Client: The target is a YdhG-like domain-containing protein from Actinomycetota: MESVDEYLAAQPDANRKALDRIRKIVKKTLPGSEDAYSYAIIGFRYNKKFVIYISGWQDHLSFHGFSVPLGNELVAKYPAFLKLKGRTLHFQPKPDIPEQMVRELVLARVAELGL

The starting nanobody, numbered sequentially, is: QVQLVESGGGLVQPGGSLRLSCAASGSSPDVLFQGWYRQAPGKQRELVAHIDPFGITKYADSVKGRFTISRDNAKNTVYLQMNSLKPEDTAVYYCNEEYLVDPDDDDEPLEREESWGQGTQVTVSS

Backbone model:
Amino acid sequence: MESVDEYLAAQPDANRKALDRIRKIVKKTLPGSEDAYSYAIIGFRYNKKFVIYISGWQDHLSFHGFSVPLGNELVAKYPAFLKLKGRTLHFQPKPDIPEQMVRELVLARVAELGL
Amino acid sequence: QVQLVESGGGLVQPGGSLRLSCAASGSSPDVLFQGWYRQAPGKQRELVAHIDPFGITKYADSVKGRFTISRDNAKNTVYLQMNSLKPEDTAVYYCNEEYLVDPDDDDEPLEREESWGQGTQVTVSS
């Protein structure tokens, strides 16, 4: 597996649709960002730094690459969608994942990185 | 961090069967790869079977059709069912897991780590 498109094509249908929707939200939130297949998952690069990662698993999806305080804040705000597992946010591949939740995570990461 | 413990090895006659278990403990949020390796005396460790996050399996040619890897996510356990065992299958069997770790430094990218079990001896002898 060598690309984001190959990674998405290998995903179960529900995972692929949710990940593709999130991918579009991230690119809309950060014009000029690039998605890349990195560490066997999808990373988003902005100003030459990886901001966040998203990934699909057999029974959940994940957000990676955020601070502990940010993870705690997002779970507290969106407990119907997010579960914290270590430093990783787990969620389900639902069509009703809030766009605002994704935007908040991405923008908070940009701010943490001083970008 | 992730600790792996194998069990189920032993002495068996040619043609016999064994089932190895690999129980995982500790924090393992996202697992990229789970597999079984084996090492016979004087030989290099070789991949026997692996299973990816979606349950897709791959096997070494020497074990195809005889060995089956499977996973029980509720028990955090990976299994290797070994049928039609041959003397050539004699080895120490190790389970292995590769997983993603978010580093403590928020500016650092993700890291891949792996854990290995202690090994369990399988001996196939008449």

Consultant: All the structures and outcomes we discuss are model predictions, not laboratory measurements.

Client: The first round changes the binder's P to D at position 29 and P to L at position 53. In CDR1, P29 grazes target H60, K85, T88 and H90; in CDR2, P53 rests on W57.

Consultant: The pair is computed to be unfavorable. D29 finds no steady partner, while L53 stays on W57. Neighboring F54 trades target P12, G56 and W57 for M1, Y7 and A10, and losing that aromatic contact may hurt.

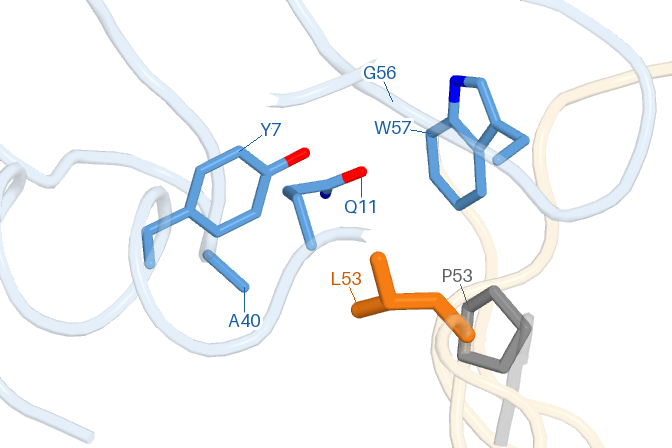
P to L at position 53 near target G56 and W57, with the old side chain gray, the new one orange and target residues blue. Dashes in these pictures mark polar contacts in a single prediction; the text counts only contacts that most of the models share.

Client: What about P to L at position 53 with P to T at position 103? In CDR3, P103 makes a backbone hydrogen bond to target R87.

Consultant: The modelled interface improves, making this the current lead. L53 lies against W57, and T103 only brushes R87. F54 shifts much as before but now keeps W57, which may matter. Neither change can be credited alone.

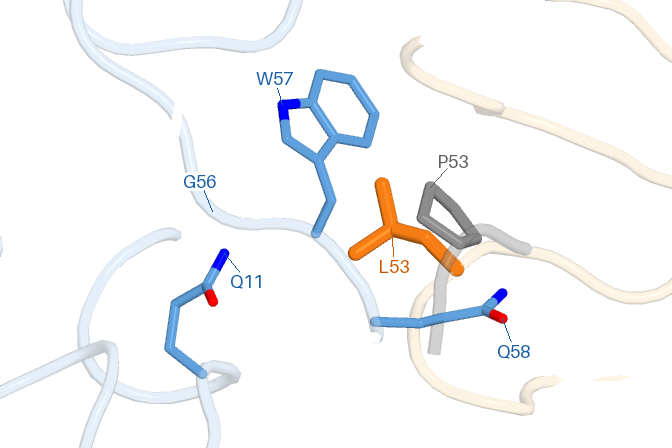
P to L at position 53, with target Q11, G56, W57 and Q58.

Client: Next come L to E at position 32, L to Y at position 100, D to Q at position 106 and L to I at position 110. On the target, L32 touches W57, L100 touches I41 and W57, D106 forms a salt bridge with R109, and L110 nestles among Y39, I41, Y53 and H64.

Consultant: The modelled interface deteriorates sharply, leaving no reliable pose. Disturbing hydrophobic packing and a charge pair together is probably too much, though the blame cannot be divided.

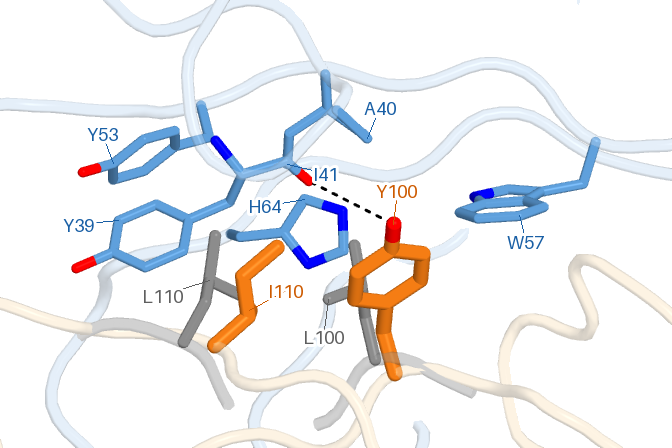
L to I at position 110 and L to Y at position 100, with target Y39, I41, Y53, W57 and H64.

Client: And D to E at position 107 alone? D107 skims target Y39 and K49.

Consultant: That is computed to be about neutral, so the current lead stands. E107 keeps the charge and still only skims Y39.

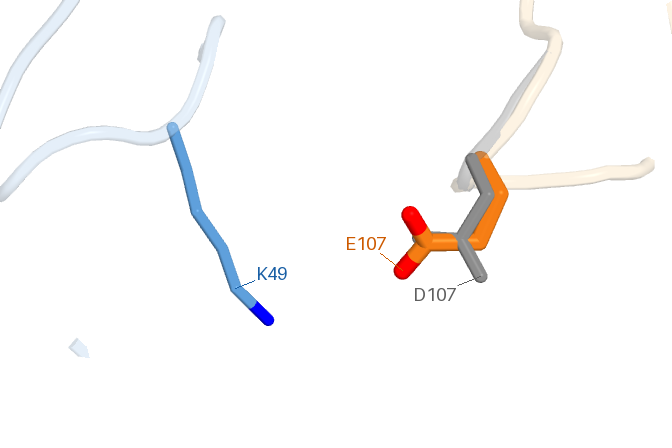
D to E at position 107, with target K49.

Client: How does T to Y at position 103 fare, given T103's faint contact with target R87?

Consultant: It is computed to be unfavorable. Y103 gets no firmer hold on R87. Binder L110 gains a backbone hydrogen bond to Y39, but D102 loses its bond to G65 and its packing on T88, and P109 leaves Y39. The bulky ring may unsettle the loop.

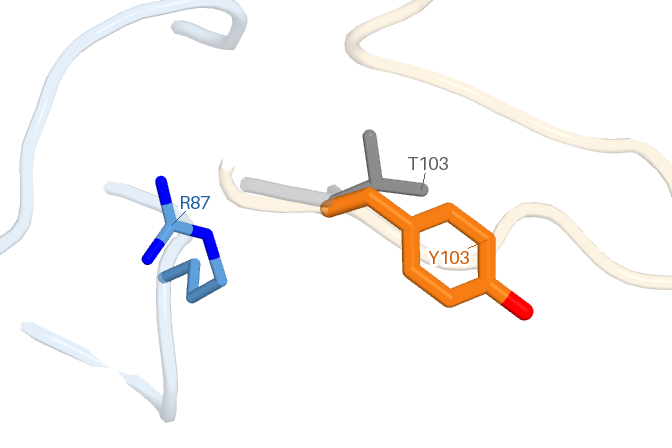
T to Y at position 103, with target R87.

Client: Consider D to N at position 30, E to D at position 98, E to N at position 108 and E to Y at position 114. D30 hydrogen-bonds to target W57, H60, S62 and H90. Of the glutamates, only E108 reaches the target, grazing Y39.

Consultant: The modelled interface is essentially unchanged, and none is kept. The pose shifts, N30 retains only packing on W57, and the other new residues make no steady contact. D30's hydrogen bonds may be worth less than they appear.

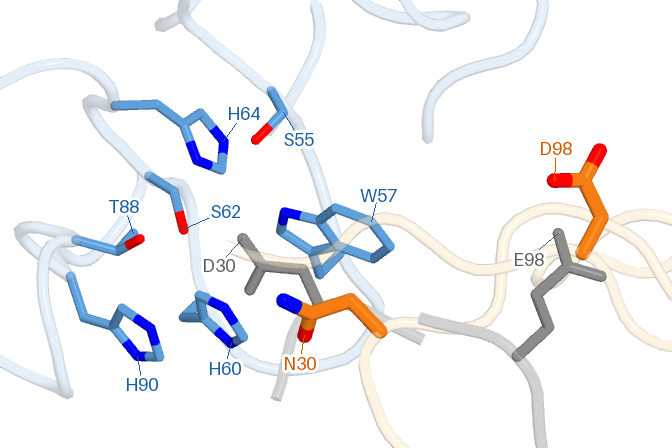
D to N at position 30 and E to D at position 98, with target W57, H60, S62 and H90.

Client: Then D to G at position 30, D to E at position 107 and E to K at position 111? D30 has those hydrogen bonds, D107 skims target K49, and E111 has no regular partner.

Consultant: Together they are computed to be favorable and become the current lead. The pose moves, leaving G30 just brushing W57 and K111 brushing Y39, while E107 forms a salt bridge with K49. Binder L32 gains A40 and L100 gains Y39, although D102 loses H64 and G65. The new seating may explain the gain, since E107 alone made no difference.

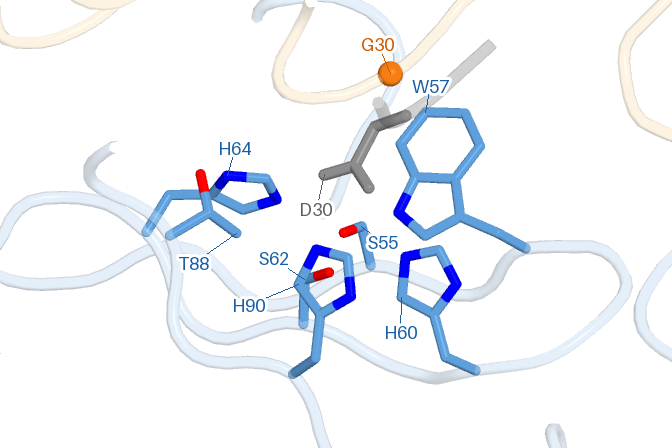
D to G at position 30, with target W57, H60, S62 and H90.

Client: What happens with D to A at position 52? This CDR2 aspartate has no lasting target contact.

Consultant: The modelled interface improves, and A52 joins the current lead. It lightly touches target M1, and binder I56 now packs against A10. Removing an unpaired charge probably lets the loop settle closer.

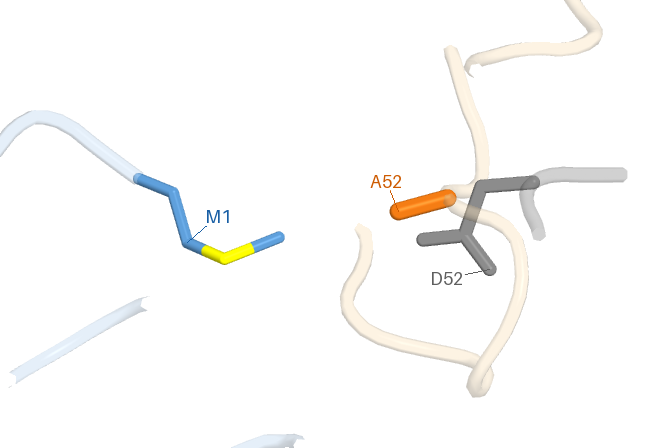
D to A at position 52, with target M1.

Client: Take F to Y at position 54 with D to M at position 104. F54 lies against target Q11, P12, G56, W57 and Q58, while D104 grazes R87.

Consultant: This combination is computed to be unfavorable. Y54 hydrogen-bonds to N15 and the backbone of W57 and Q58, but leaves G56. M104 still only grazes R87. Either change could be responsible.

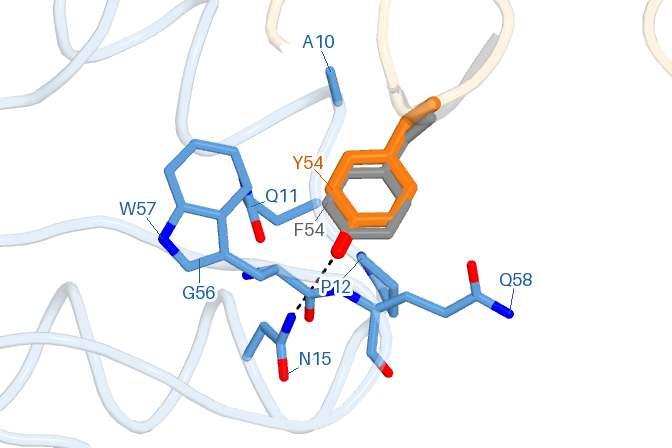
F to Y at position 54, with target Q11, P12, N15, W57 and Q58.

Client: Now D to E at position 104, E to P at position 107 and L to E at position 110. D104 is at the edge of target R87, E107 pairs with K49, and L110 packs against Y39, Y53 and H64.

Consultant: These are computed to be strongly unfavorable, with no dependable pose. Burying a charge among aromatic rings is a likely cause, but proline also removes the salt bridge and constrains the loop.

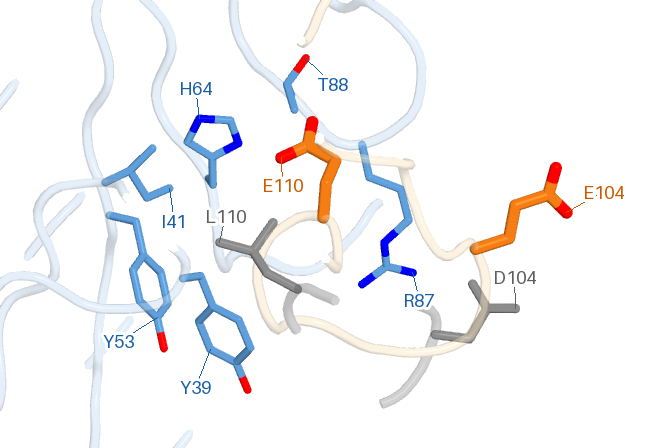
L to E at position 110 and D to E at position 104, with target Y39, Y53, H64 and R87.

Client: What of D to E at position 102 and E to H at position 108? D102 hydrogen-bonds to target T88 and the backbone of R87; E108 brushes Y39.

Consultant: The modelled interface holds level, so the current lead stays. E102 preserves those bonds and also reaches G86, while H108 has no steady contact. Either acid seems to suit position 102.

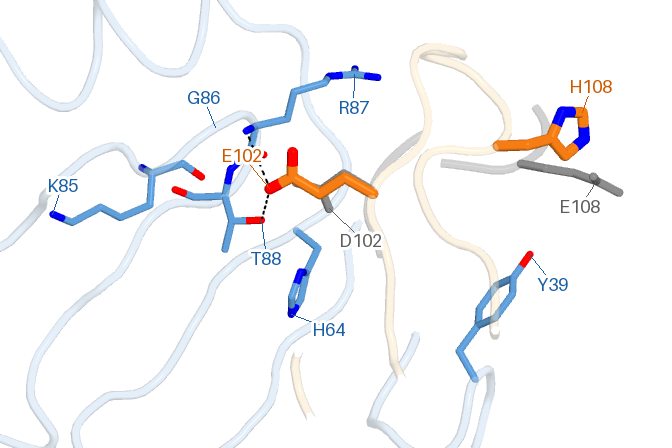
D to E at position 102 and E to H at position 108, with target Y39, G86, R87 and T88.

Client: And F to Y at position 54 by itself, where F54 sits between target P12 and W57?

Consultant: The modelled interface deteriorates. Y54 makes the same new hydrogen bonds but loses packing on G56, W57 and Q58. Accommodating the hydroxyl apparently costs more in ring contact than it returns.

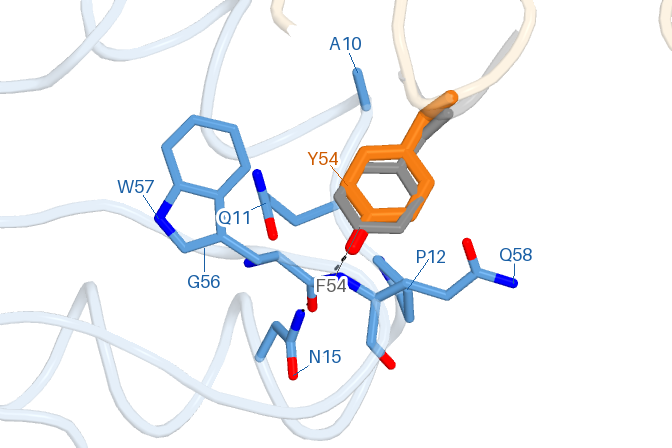
F to Y at position 54, with target P12, N15, G56, W57 and Q58.

Client: Next are L to F at position 53, L to N at position 100 and P to V at position 109. L53 touches target W57, L100 spans Y39, I41 and W57, and P109 rests on G65.

Consultant: The set is computed to be unfavorable. F53 adds Q58 and V109 adds Y53, but N100, which hydrogen-bonds to Y39's backbone, loses I41 and W57. A polar amide probably suits this greasy patch poorly.

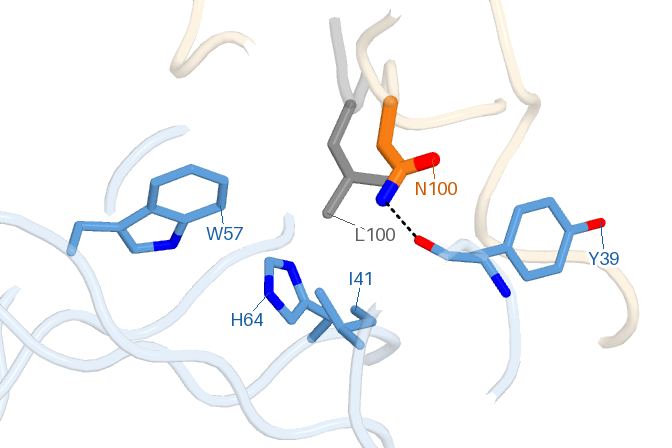
L to N at position 100, with target Y39, I41 and W57.

Client: How about A to R at position 52, L to I at position 100 and R to L at position 112? A52 is near target M1, L100 spans that same patch, and R112 leans on Y39.

Consultant: Here the modelled interface deteriorates. R52 grazes Y37 and L112 keeps Y39, but I100 holds only W57. Binder F33 also loses A40, and I56 loses A10. Isoleucine's earlier branching may fit badly, though the large R52 could contribute.

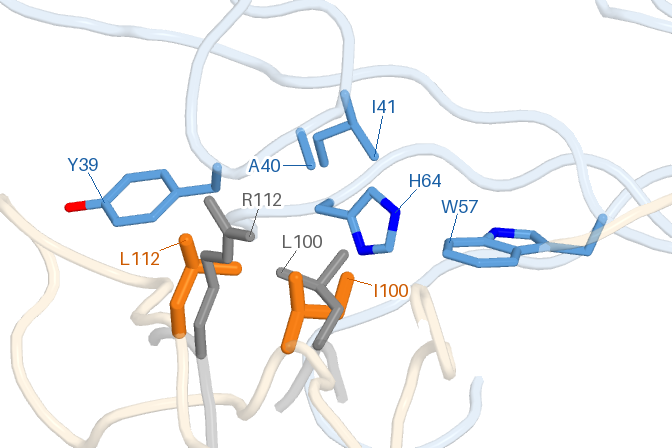
L to I at position 100 and R to L at position 112, with target Y39, I41 and W57.

Client: Suppose the only change is L to F at position 100, again at target Y39, I41 and W57.

Consultant: The modelled interface deteriorates severely. F100 keeps only W57, and binder F33, I56 and R112 lose their packing on A40, A10 and Y39, respectively. The site seems to need leucine's shape as well as its hydrophobicity.

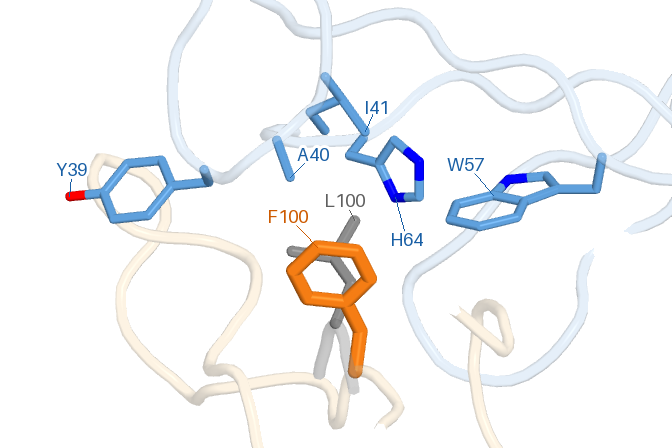
L to F at position 100, with target Y39, A40, I41 and W57.

Client: What about I to V at position 56, E to D at position 98, E to H at position 108 and E to F at position 114? I56 packs against target A10, E108 brushes Y39, and the others lack steady partners.

Consultant: The group is computed to be favorable and is carried forward. V56 only skims M1 and A10, and the rest make no lasting contact, so the contacts do not explain the gain.

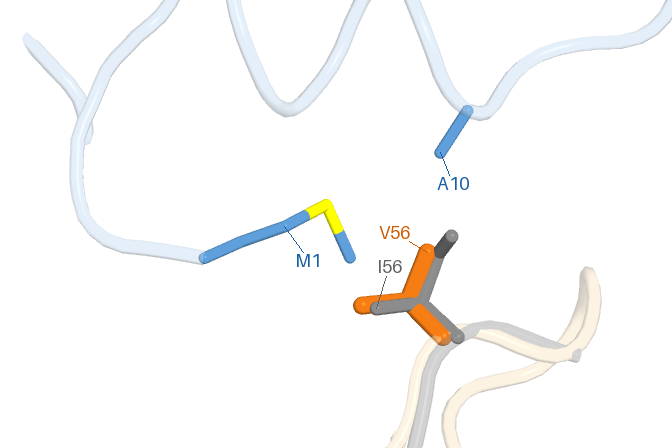
I to V at position 56, with target M1 and A10.

Client: Which design is best overall?

Consultant: That one, with a confidently modelled interface far better than the starting design's: QVQLVESGGGLVQPGGSLRLSCAASGSSPGVLFQGWYRQAPGKQRELVAHIALFGVTKYADSVKGRFTISRDNAKNTVYLQMNSLKPEDTAVYYCNEDYLVDTDDDEHPLKREFSWGQGTQVTVSS

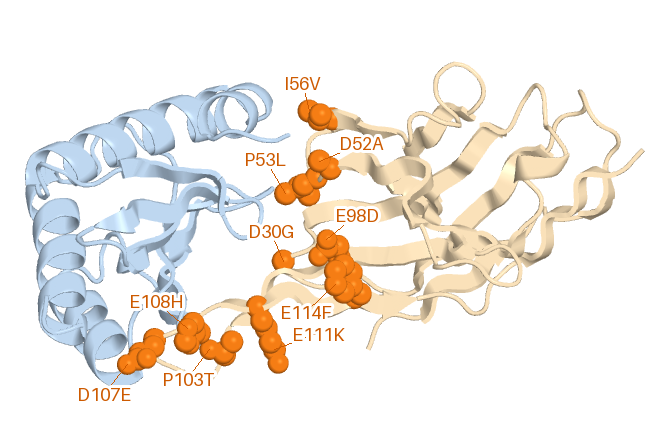
The final complex, with the target pale blue, the binder pale orange and side chains that differ from the start as orange spheres.

Client: So what does this target want from a binder?

Consultant: The predictions favor well-fitted hydrophobic side chains around target W57 and Y39. The clearest preferences are leucine at binder position 100, bridging Y39, I41 and W57, and phenylalanine at 54, between P12 and W57. L32, F33 and L53 extend that packing, and L110 sits against Y39, Y53 and H64, though none of these is changed in isolation.

On the polar side, the predictions favor an acid at 102 for target R87 and T88, and the best design retains D106 paired with R87. Small residues suit 52 and 103, and position 30 can do without its hydrogen bonds. Avoid aromatic rings at 100, tyrosine at 54 or 103 and, less certainly, charges at 32 or 110.